Nanobody variants against a bacterial cupin type-1 domain-containing protein

Target sequence: MSVPTRHESEVEALDLPGRRLQWLVNNGGIAAAHCSVCRILVAPGDKVSPAHSHPNGEEVIYIMSGSGRVLVAGEVAPVSAGSVVLFPKGAIHMLHNTSAVEMEVVCFFAPPTGLDNYVTHEGVDFPD

Starting nanobody, numbered sequentially along the chain: EVQLVESGGGLVQAGGSLRLSCVASGITSSLNAMAWYRQPPGNERDWVATIFFGGTSYADSVKGRFTVSRDNAKNTLYLQMNSLEPEDTATYYCWDLVREIWGQGTLVTVSS

Structure prediction before any mutation:
Amino acid sequence: MSVPTRHESEVEALDLPGRRLQWLVNNGGIAAAHCSVCRILVAPGDKVSPAHSHPNGEEVIYIMSGSGRVLVAGEVAPVSAGSVVLFPKGAIHMLHNTSAVEMEVVCFFAPPTGLDNYVTHEGVDFPD
Amino acid sequence: EVQLVESGGGLVQAGGSLRLSCVASGITSSLNAMAWYRQPPGNERDWVATIFFGGTSYADSVKGRFTVSRDNAKNTLYLQMNSLEPEDTATYYCWDLVREIWGQGTLVTVSS
């Protein structure tokens, strides 16, 4: 029996508005029963667009590098490398890289989710 | 069941324009998450543009020259390509991000 493992360099990125996304666990990544995991890269000044929510579950993000801010259910908070943010089930959220360097984020979903589990909310943006 | 069929490719002079179409058949939902890729002769497939729930993004090499759009009533994704350069020569494919299916491709040749 081999250990289920895969390096991010083996994963093709999807180019989405405001970020590049790689599925690491489920959605073409390592098969798992109870979660999905993706890695995203957000260029300086970019927002993960459009503002959206995940009706089937919750998302936790861990900021690996870079800094910026998050919008979660109408509230804004700063984030930086080492920050963890919970996006509760159904919460409208947005991530903004306000720095001059690329932001790298790992995103965890429970239960498993994919690109078919998005509800977008046009007109929602950071309040500045 | 679901099929994507590209059309609109052809031979065009540098500086010219083409509009590519990608018609989806067998789809019961809108084309919310779609992309265009291209494969230059003898090279790997490269990302060109994405449309994702009303947002769009573009590769740096085509930004300002190419525009992706969709007509949900016709189940059709479009790529408007302006100011074409010889480096844009490739087979162009549409890709459904959710269903993970490719079209068959349409060849674009840009002559200098």

All structures and outcomes here are computed by a structure prediction model, and real binding may differ.

1. Would T28G+F53K+G55A+V98I strengthen the binder's modelled grip on the target? Prediction: No, it weakens it, so the starting design remains the parent. In the parent's CDR2, Phe53 rests against target Tyr118 and Thr120, and Gly55 grazes Pro17. Val98 in CDR3 meets target Leu115, while Thr28 in CDR1 has no lasting contact. The variant cannot be placed reliably. Trading an aromatic ring for charged lysine is a plausible cause, but no edit is isolated.

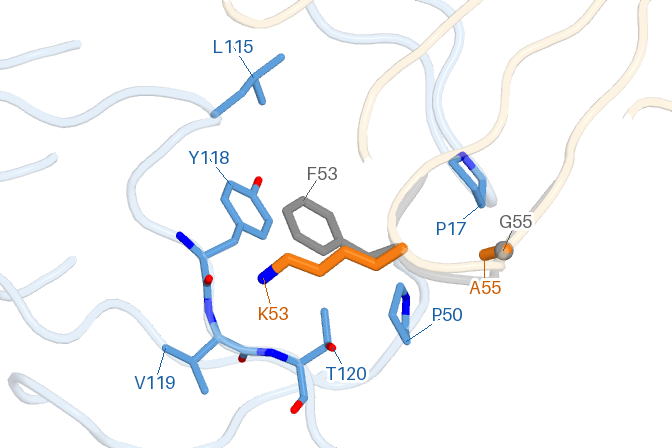
F53K+G55A near target Pro17, Tyr118 and Thr120, with old side chains gray, new ones orange and target residues blue. The close-ups each come from a single predicted structure, whose polar contacts are dashed; the discussion ignores those that don't recur across predictions.

2. What is the verdict on L97G: a help, a hindrance or neither? Prediction: A hindrance. Leu97 in CDR3 lies against target Leu115, and with glycine the binding position becomes uncertain. This parent may depend on that hydrophobic contact, and it keeps its leucine.

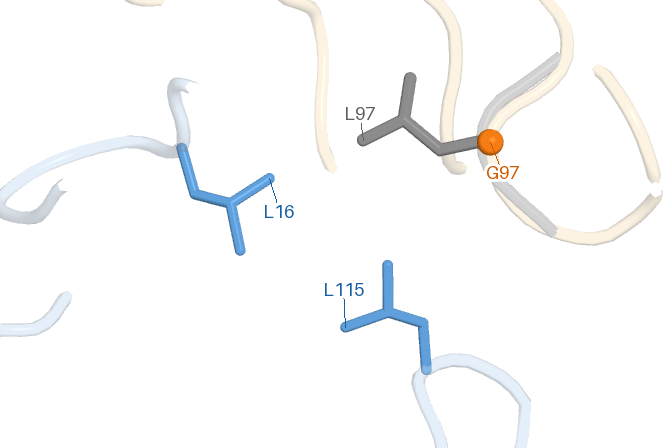
L97G beside target Leu16 and Leu115.

3. Is the G55E variant predicted to bind more strongly? Prediction: Yes, it appears to, and it becomes the parent. Where the binder's Gly55 only brushed target Pro17, glutamate lies against Pro17, Ser49 and Pro50. Its methylene groups probably cover proline surface that glycine leaves bare.

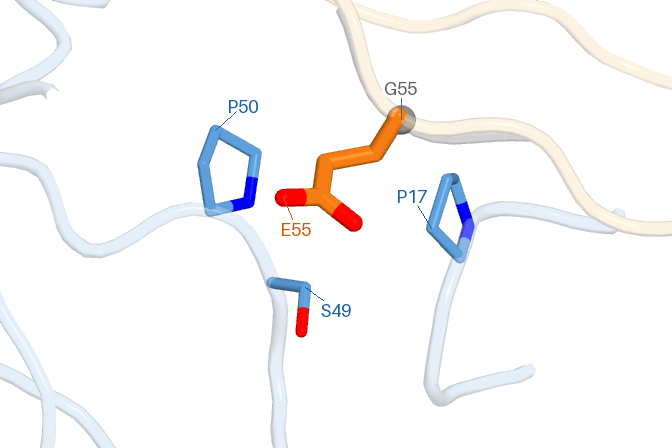
G55E with target Pro17, Ser49 and Pro50.

4. Is it correct to say that F53T outperforms the parent? Prediction: No, it underperforms badly and is set aside. The binder loses the ring that lay against target Tyr118 and Thr120, and no dependable pose emerges. Short, branched threonine is probably unable to cover that surface.

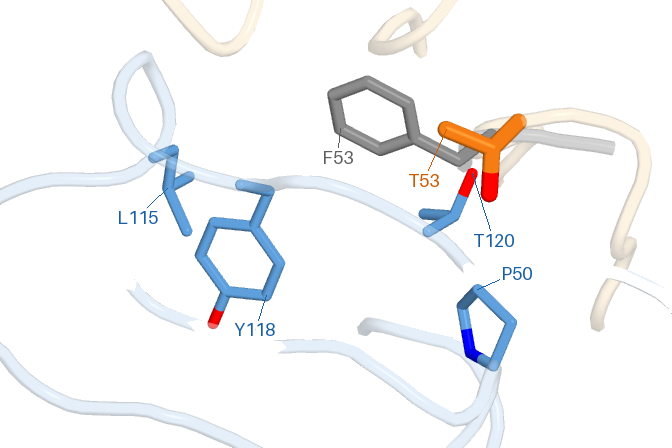
F53T near target Leu115, Tyr118 and Thr120.

5. Would E55D tighten the modelled grip? Prediction: No, it loosens it, and Glu55 stays. Aspartate still meets target Pro17 and Pro50, and it hydrogen-bonds to Ser49, so the contacts do not readily explain the loss. Being a methylene shorter, it may hold its charge too close to the nonpolar proline rings.

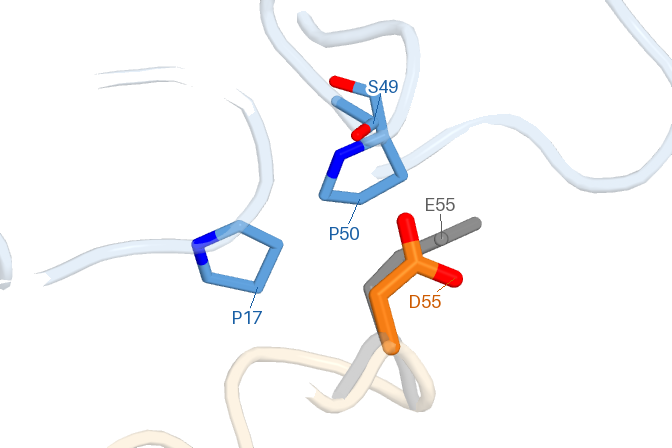
E55D with target Pro17, Ser49 and Pro50.

6. Does F52P help, hinder or do neither? Prediction: It hinders greatly and is dropped. Phe52 in CDR2 sits among target Leu16, Pro17, Pro50, Leu115 and Tyr118, a largely hydrophobic cluster. The proline variant finds no reliable position, perhaps because proline both reaches less far and constrains the binder's backbone.

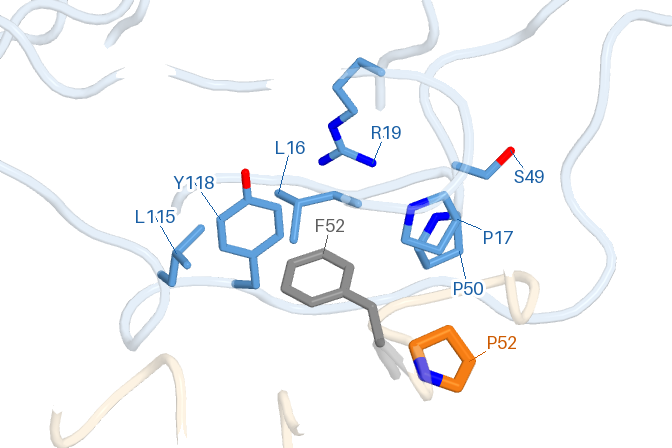
F52P among target Leu16, Pro17, Pro50, Leu115 and Tyr118.

7. Is T50H+T56H expected to bind more strongly? Prediction: No, it appears to bind far more weakly, so both threonines remain. In CDR2, Thr50 hydrogen-bonds to the backbone of target Asp15, while Thr56 just reaches Pro17. With two histidines, the placement is uncertain. A bulky ring at 50 could disrupt that bond, though either edit may be responsible.

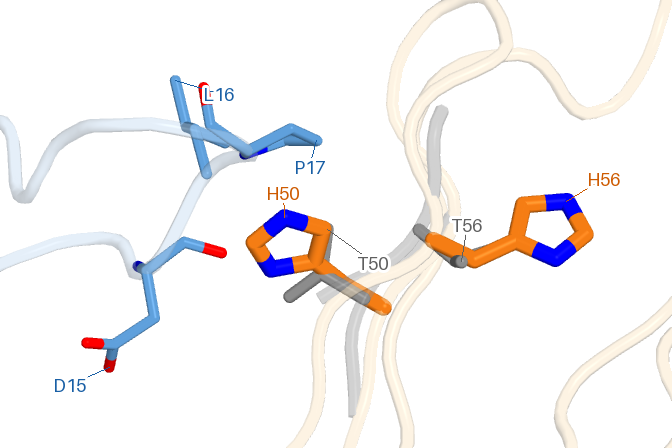
T50H+T56H beside target Asp15, Leu16 and Pro17.

8. Is it fair to say that F52Y+E55D+T56S+E100Y outperforms the parent? Prediction: No, it falls far short, and none of its edits is kept. The variant has no trustworthy pose. Tyr52 adds a hydroxyl where phenylalanine met the target's hydrophobic cluster, and Asp55 was already unfavorable alone. The binder's Thr56 and, in CDR3, Glu100 only skimmed target Pro17 and Asn27, respectively. The large loss cannot be assigned to one edit.

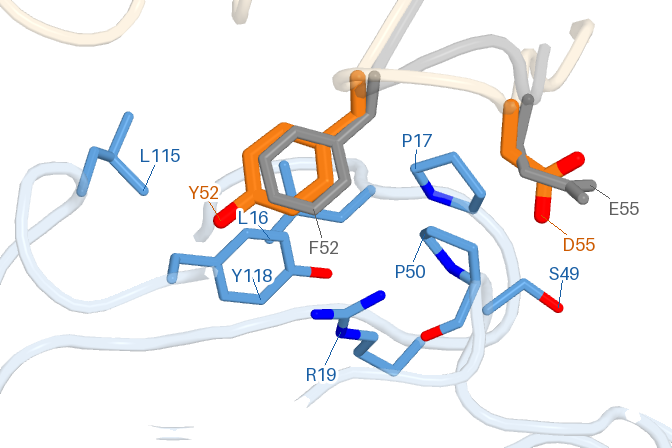
F52Y+E55D near target Leu16, Pro17, Ser49, Pro50 and Tyr118.

9. Would S57K strengthen the modelled grip? Prediction: Yes, by a large margin, making this variant the parent. Ser57 in CDR2 hardly reached target Asp15, Leu16 and Pro17. Lysine lies along all three, forms a salt bridge with Asp15, and hydrogen-bonds to the backbone of Leu16 and Arg19. The gain likely comes from a long aliphatic stem that delivers a positive charge to nearby oxygen atoms.

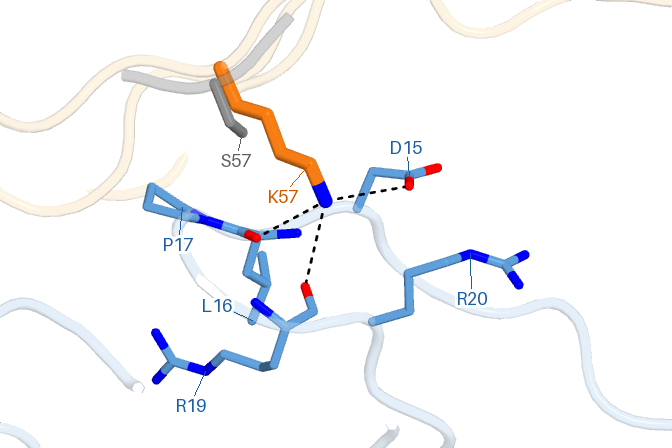
S57K with target Asp15, Leu16, Pro17 and Arg19.

10. Is V98I+E100R a help, a hindrance or neither? Prediction: A help, and both edits are carried forward. The binder's Ile98 meets target Leu115 and Asp116, as valine did. Arg100 settles against target Asn27 and Gly28, which glutamate only grazed, while the binder's Leu97 loses its contact with Leu115. Arginine's longer reach may account for the gain, but isoleucine's extra bulk could contribute too.

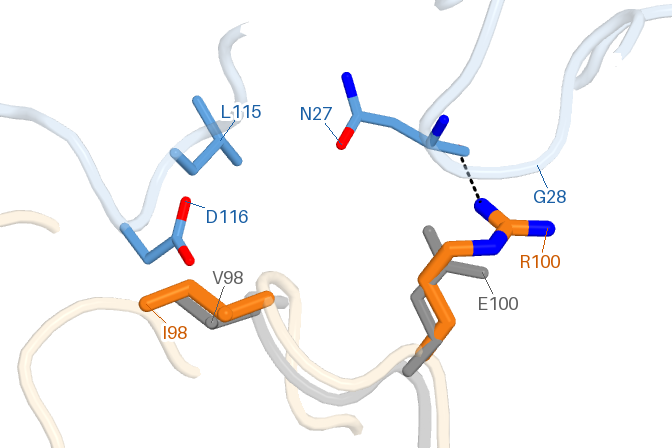
V98I+E100R with target Asn27, Gly28, Leu115 and Asp116.

11. Is the F52T variant predicted to bind more strongly? Prediction: No, it appears much weaker, and Phe52 stays. The ring's contacts with target Leu16, Pro17, Leu115 and Tyr118 give way to an unresolved pose. Threonine is probably too small and polar for this site.

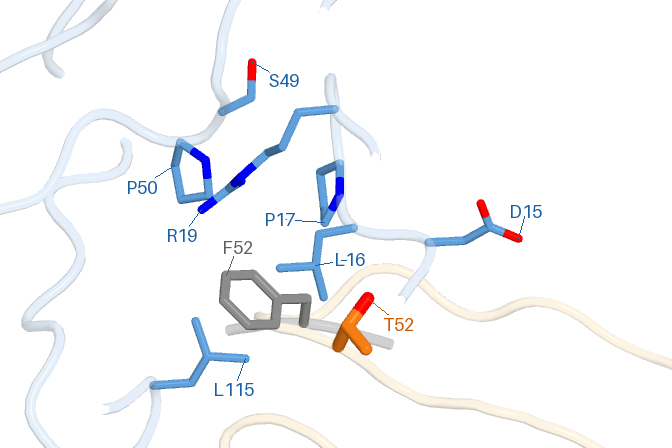
F52T near target Leu16, Pro17, Pro50 and Leu115.

12. Is it correct to say that F53H+T56V+I98L+R100I beats the parent? Prediction: No, it does far worse and is discarded. The binder's His53 retains target Tyr118 and Thr120 and adds a hydrogen bond to the Leu115 backbone, while Leu98 keeps isoleucine's partners. Val56 loses a faint contact with target Pro17, and Ile100 gives up Gly28 and scarcely reaches Asn27. Losing arginine may matter, but these modest changes do not fully explain so large a drop.

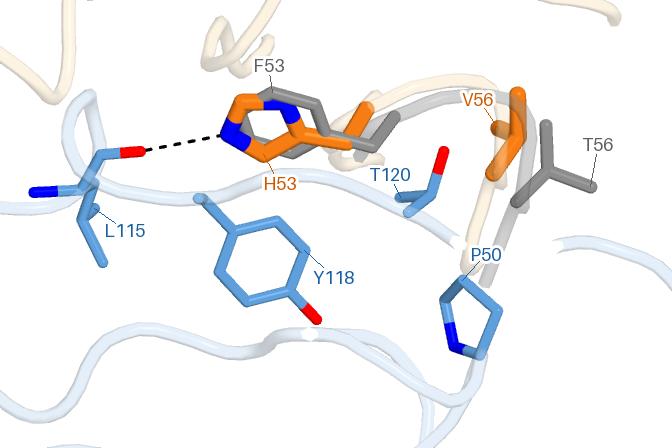
F53H+T56V near target Leu115, Tyr118 and Thr120.

13. Would L97A+R100L improve the modelled grip? Prediction: No, it weakens it, and the parent stands. The binder's Leu97 has by now shifted onto target Leu14. Alanine gives up that contact and only brushes Leu115, although the binder's Trp95 picks up Leu14. Leu100 keeps target Asn27 but loses Gly28. This again suggests that arginine suits that polar loop, without separating the two edits.

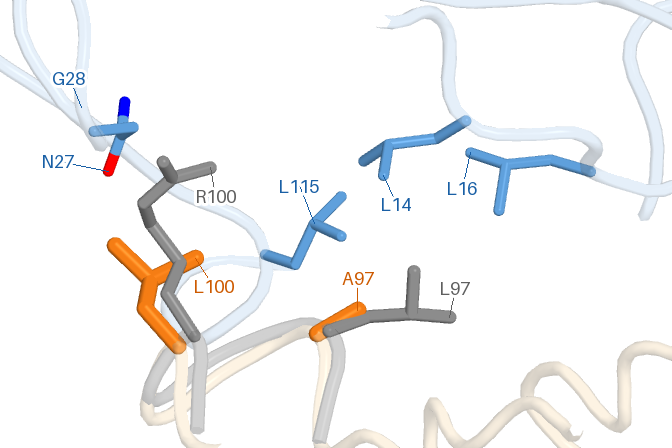
L97A+R100L with target Leu14, Asn27, Gly28 and Leu115.

14. What is the verdict on E55G: help, hindrance or neither? Prediction: A hindrance, so glutamate is retained. In this parent, Glu55 lies against target Pro17, Ser49 and Pro50 and hydrogen-bonds to Ser49. Glycine leaves only a light touch on Pro17. The reversal supports the idea that this site benefits from a side chain against the prolines.

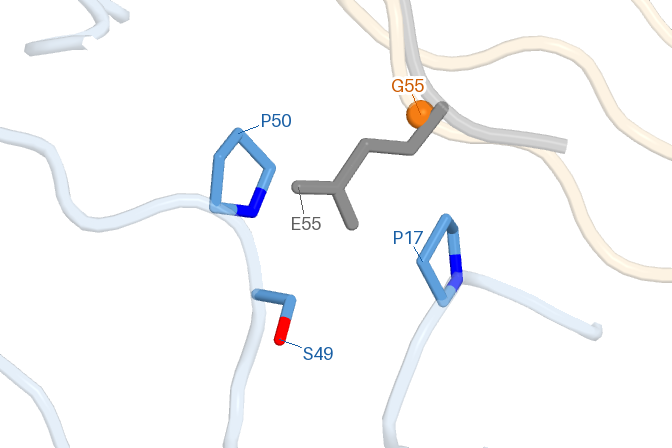
E55G with target Pro17, Ser49 and Pro50.

15. Is F52L+R100L expected to bind more strongly? Prediction: No, it appears far weaker, and neither edit is adopted. The binder gives up both its ring in the cluster around target Leu16 and its arginine against Asn27 and Gly28, and it cannot be placed with confidence. Leu100 still allowed a pose in variant 13, so Leu52 may share the blame in this setting.

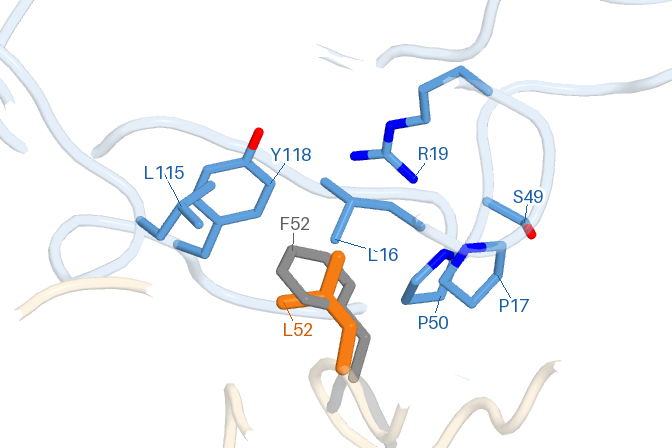
F52L among target Leu16, Pro17, Leu115 and Tyr118.

16. Is it fair to say that F52L+F53Y+E55A+L97G outperforms the parent? Prediction: Yes, it does, and it becomes the parent. The binder's Leu52 keeps target Leu16 and Pro17 and gains Pro50, but releases Leu115 and Tyr118. Tyr53 covers both of those, along with Thr120, and hydrogen-bonds to the Leu115 backbone. Ala55 still meets both prolines but loses Ser49, and Gly97 leaves Leu14 and only skims Leu115. Elsewhere in the binder, Ala33 in CDR1 now meets target Leu115, and Thr50 meets Leu16. L97G hurt alone and F52L appeared in a losing pair, so the edits probably work together, perhaps by letting the surfaces settle differently. None can be credited individually.

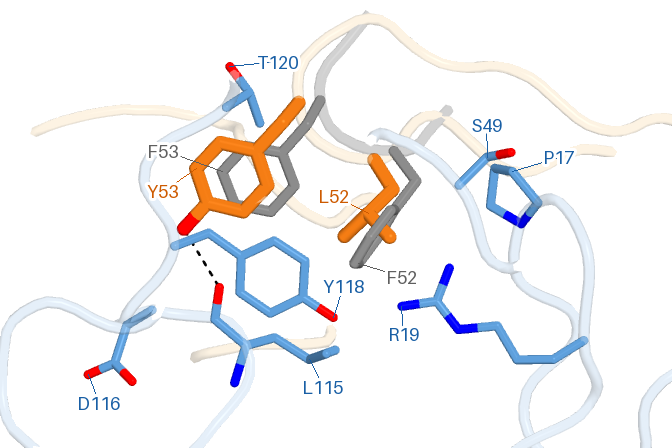
F52L+F53Y with target Pro17, Leu115, Tyr118 and Thr120.

17. Would L52D strengthen the modelled grip? Prediction: No, it weakens it greatly, and Leu52 stays. Leucine lay against target Leu16, Pro17 and Pro50, whereas the aspartate variant has no credible pose. Burying a carboxylate among these nonpolar side chains would probably cost it hydration with little in return.

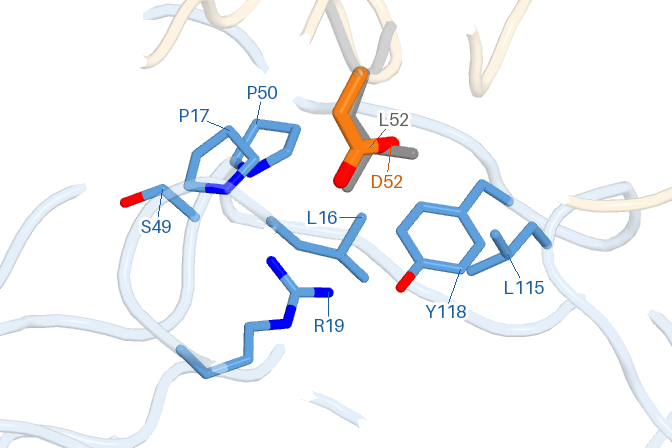
L52D near target Leu16, Pro17 and Pro50.

The best design is variant 16, which has a confidently modelled interface and is predicted to bind far better than the start. It carries F52L+F53Y+G55A+S57K+L97G+V98I+E100R.

Final sequence: EVQLVESGGGLVQAGGSLRLSCVASGITSSLNAMAWYRQPPGNERDWVATILYGATKYADSVKGRFTVSRDNAKNTLYLQMNSLEPEDTATYYCWDGIRRIWGQGTLVTVSS

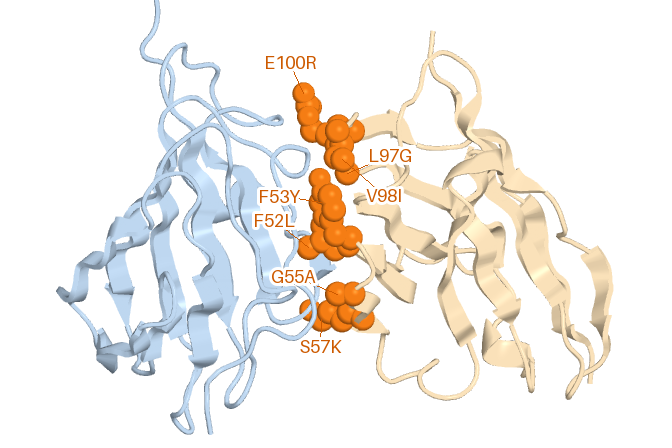
The final complex, with the target pale blue, the binder pale orange and side chains that differ from the start as orange spheres.

The predictions favor a binder whose CDR2 covers the target's hydrophobic patch and makes polar bonds around it. Position 52 wants a sizeable nonpolar side chain against target Leu16 and Pro17: phenylalanine, or leucine in the final combination. Position 53 wants a large aromatic ring on Tyr118 and Thr120. At 55, glutamate suits Pro17 and Pro50, as does alanine in the final combination. Lysine at 57, paired with target Asp15, gives the clearest single gain.

Around this core, the best design keeps Thr50 bonded to the target's Asp15 backbone and framework Trp47 against the same residue. It sets Ala33 and Ile98 against target Leu115, and Arg100 against Asn27 and Gly28.

The predictions disfavor proline, threonine or aspartate at 52, threonine at 53, and glycine or aspartate at 55. Histidine at 50 and aliphatic residues at 100 appear only in losing combinations, so they are suspect on weaker evidence. Shrinking Leu97 is favored only alongside the final CDR2 edits.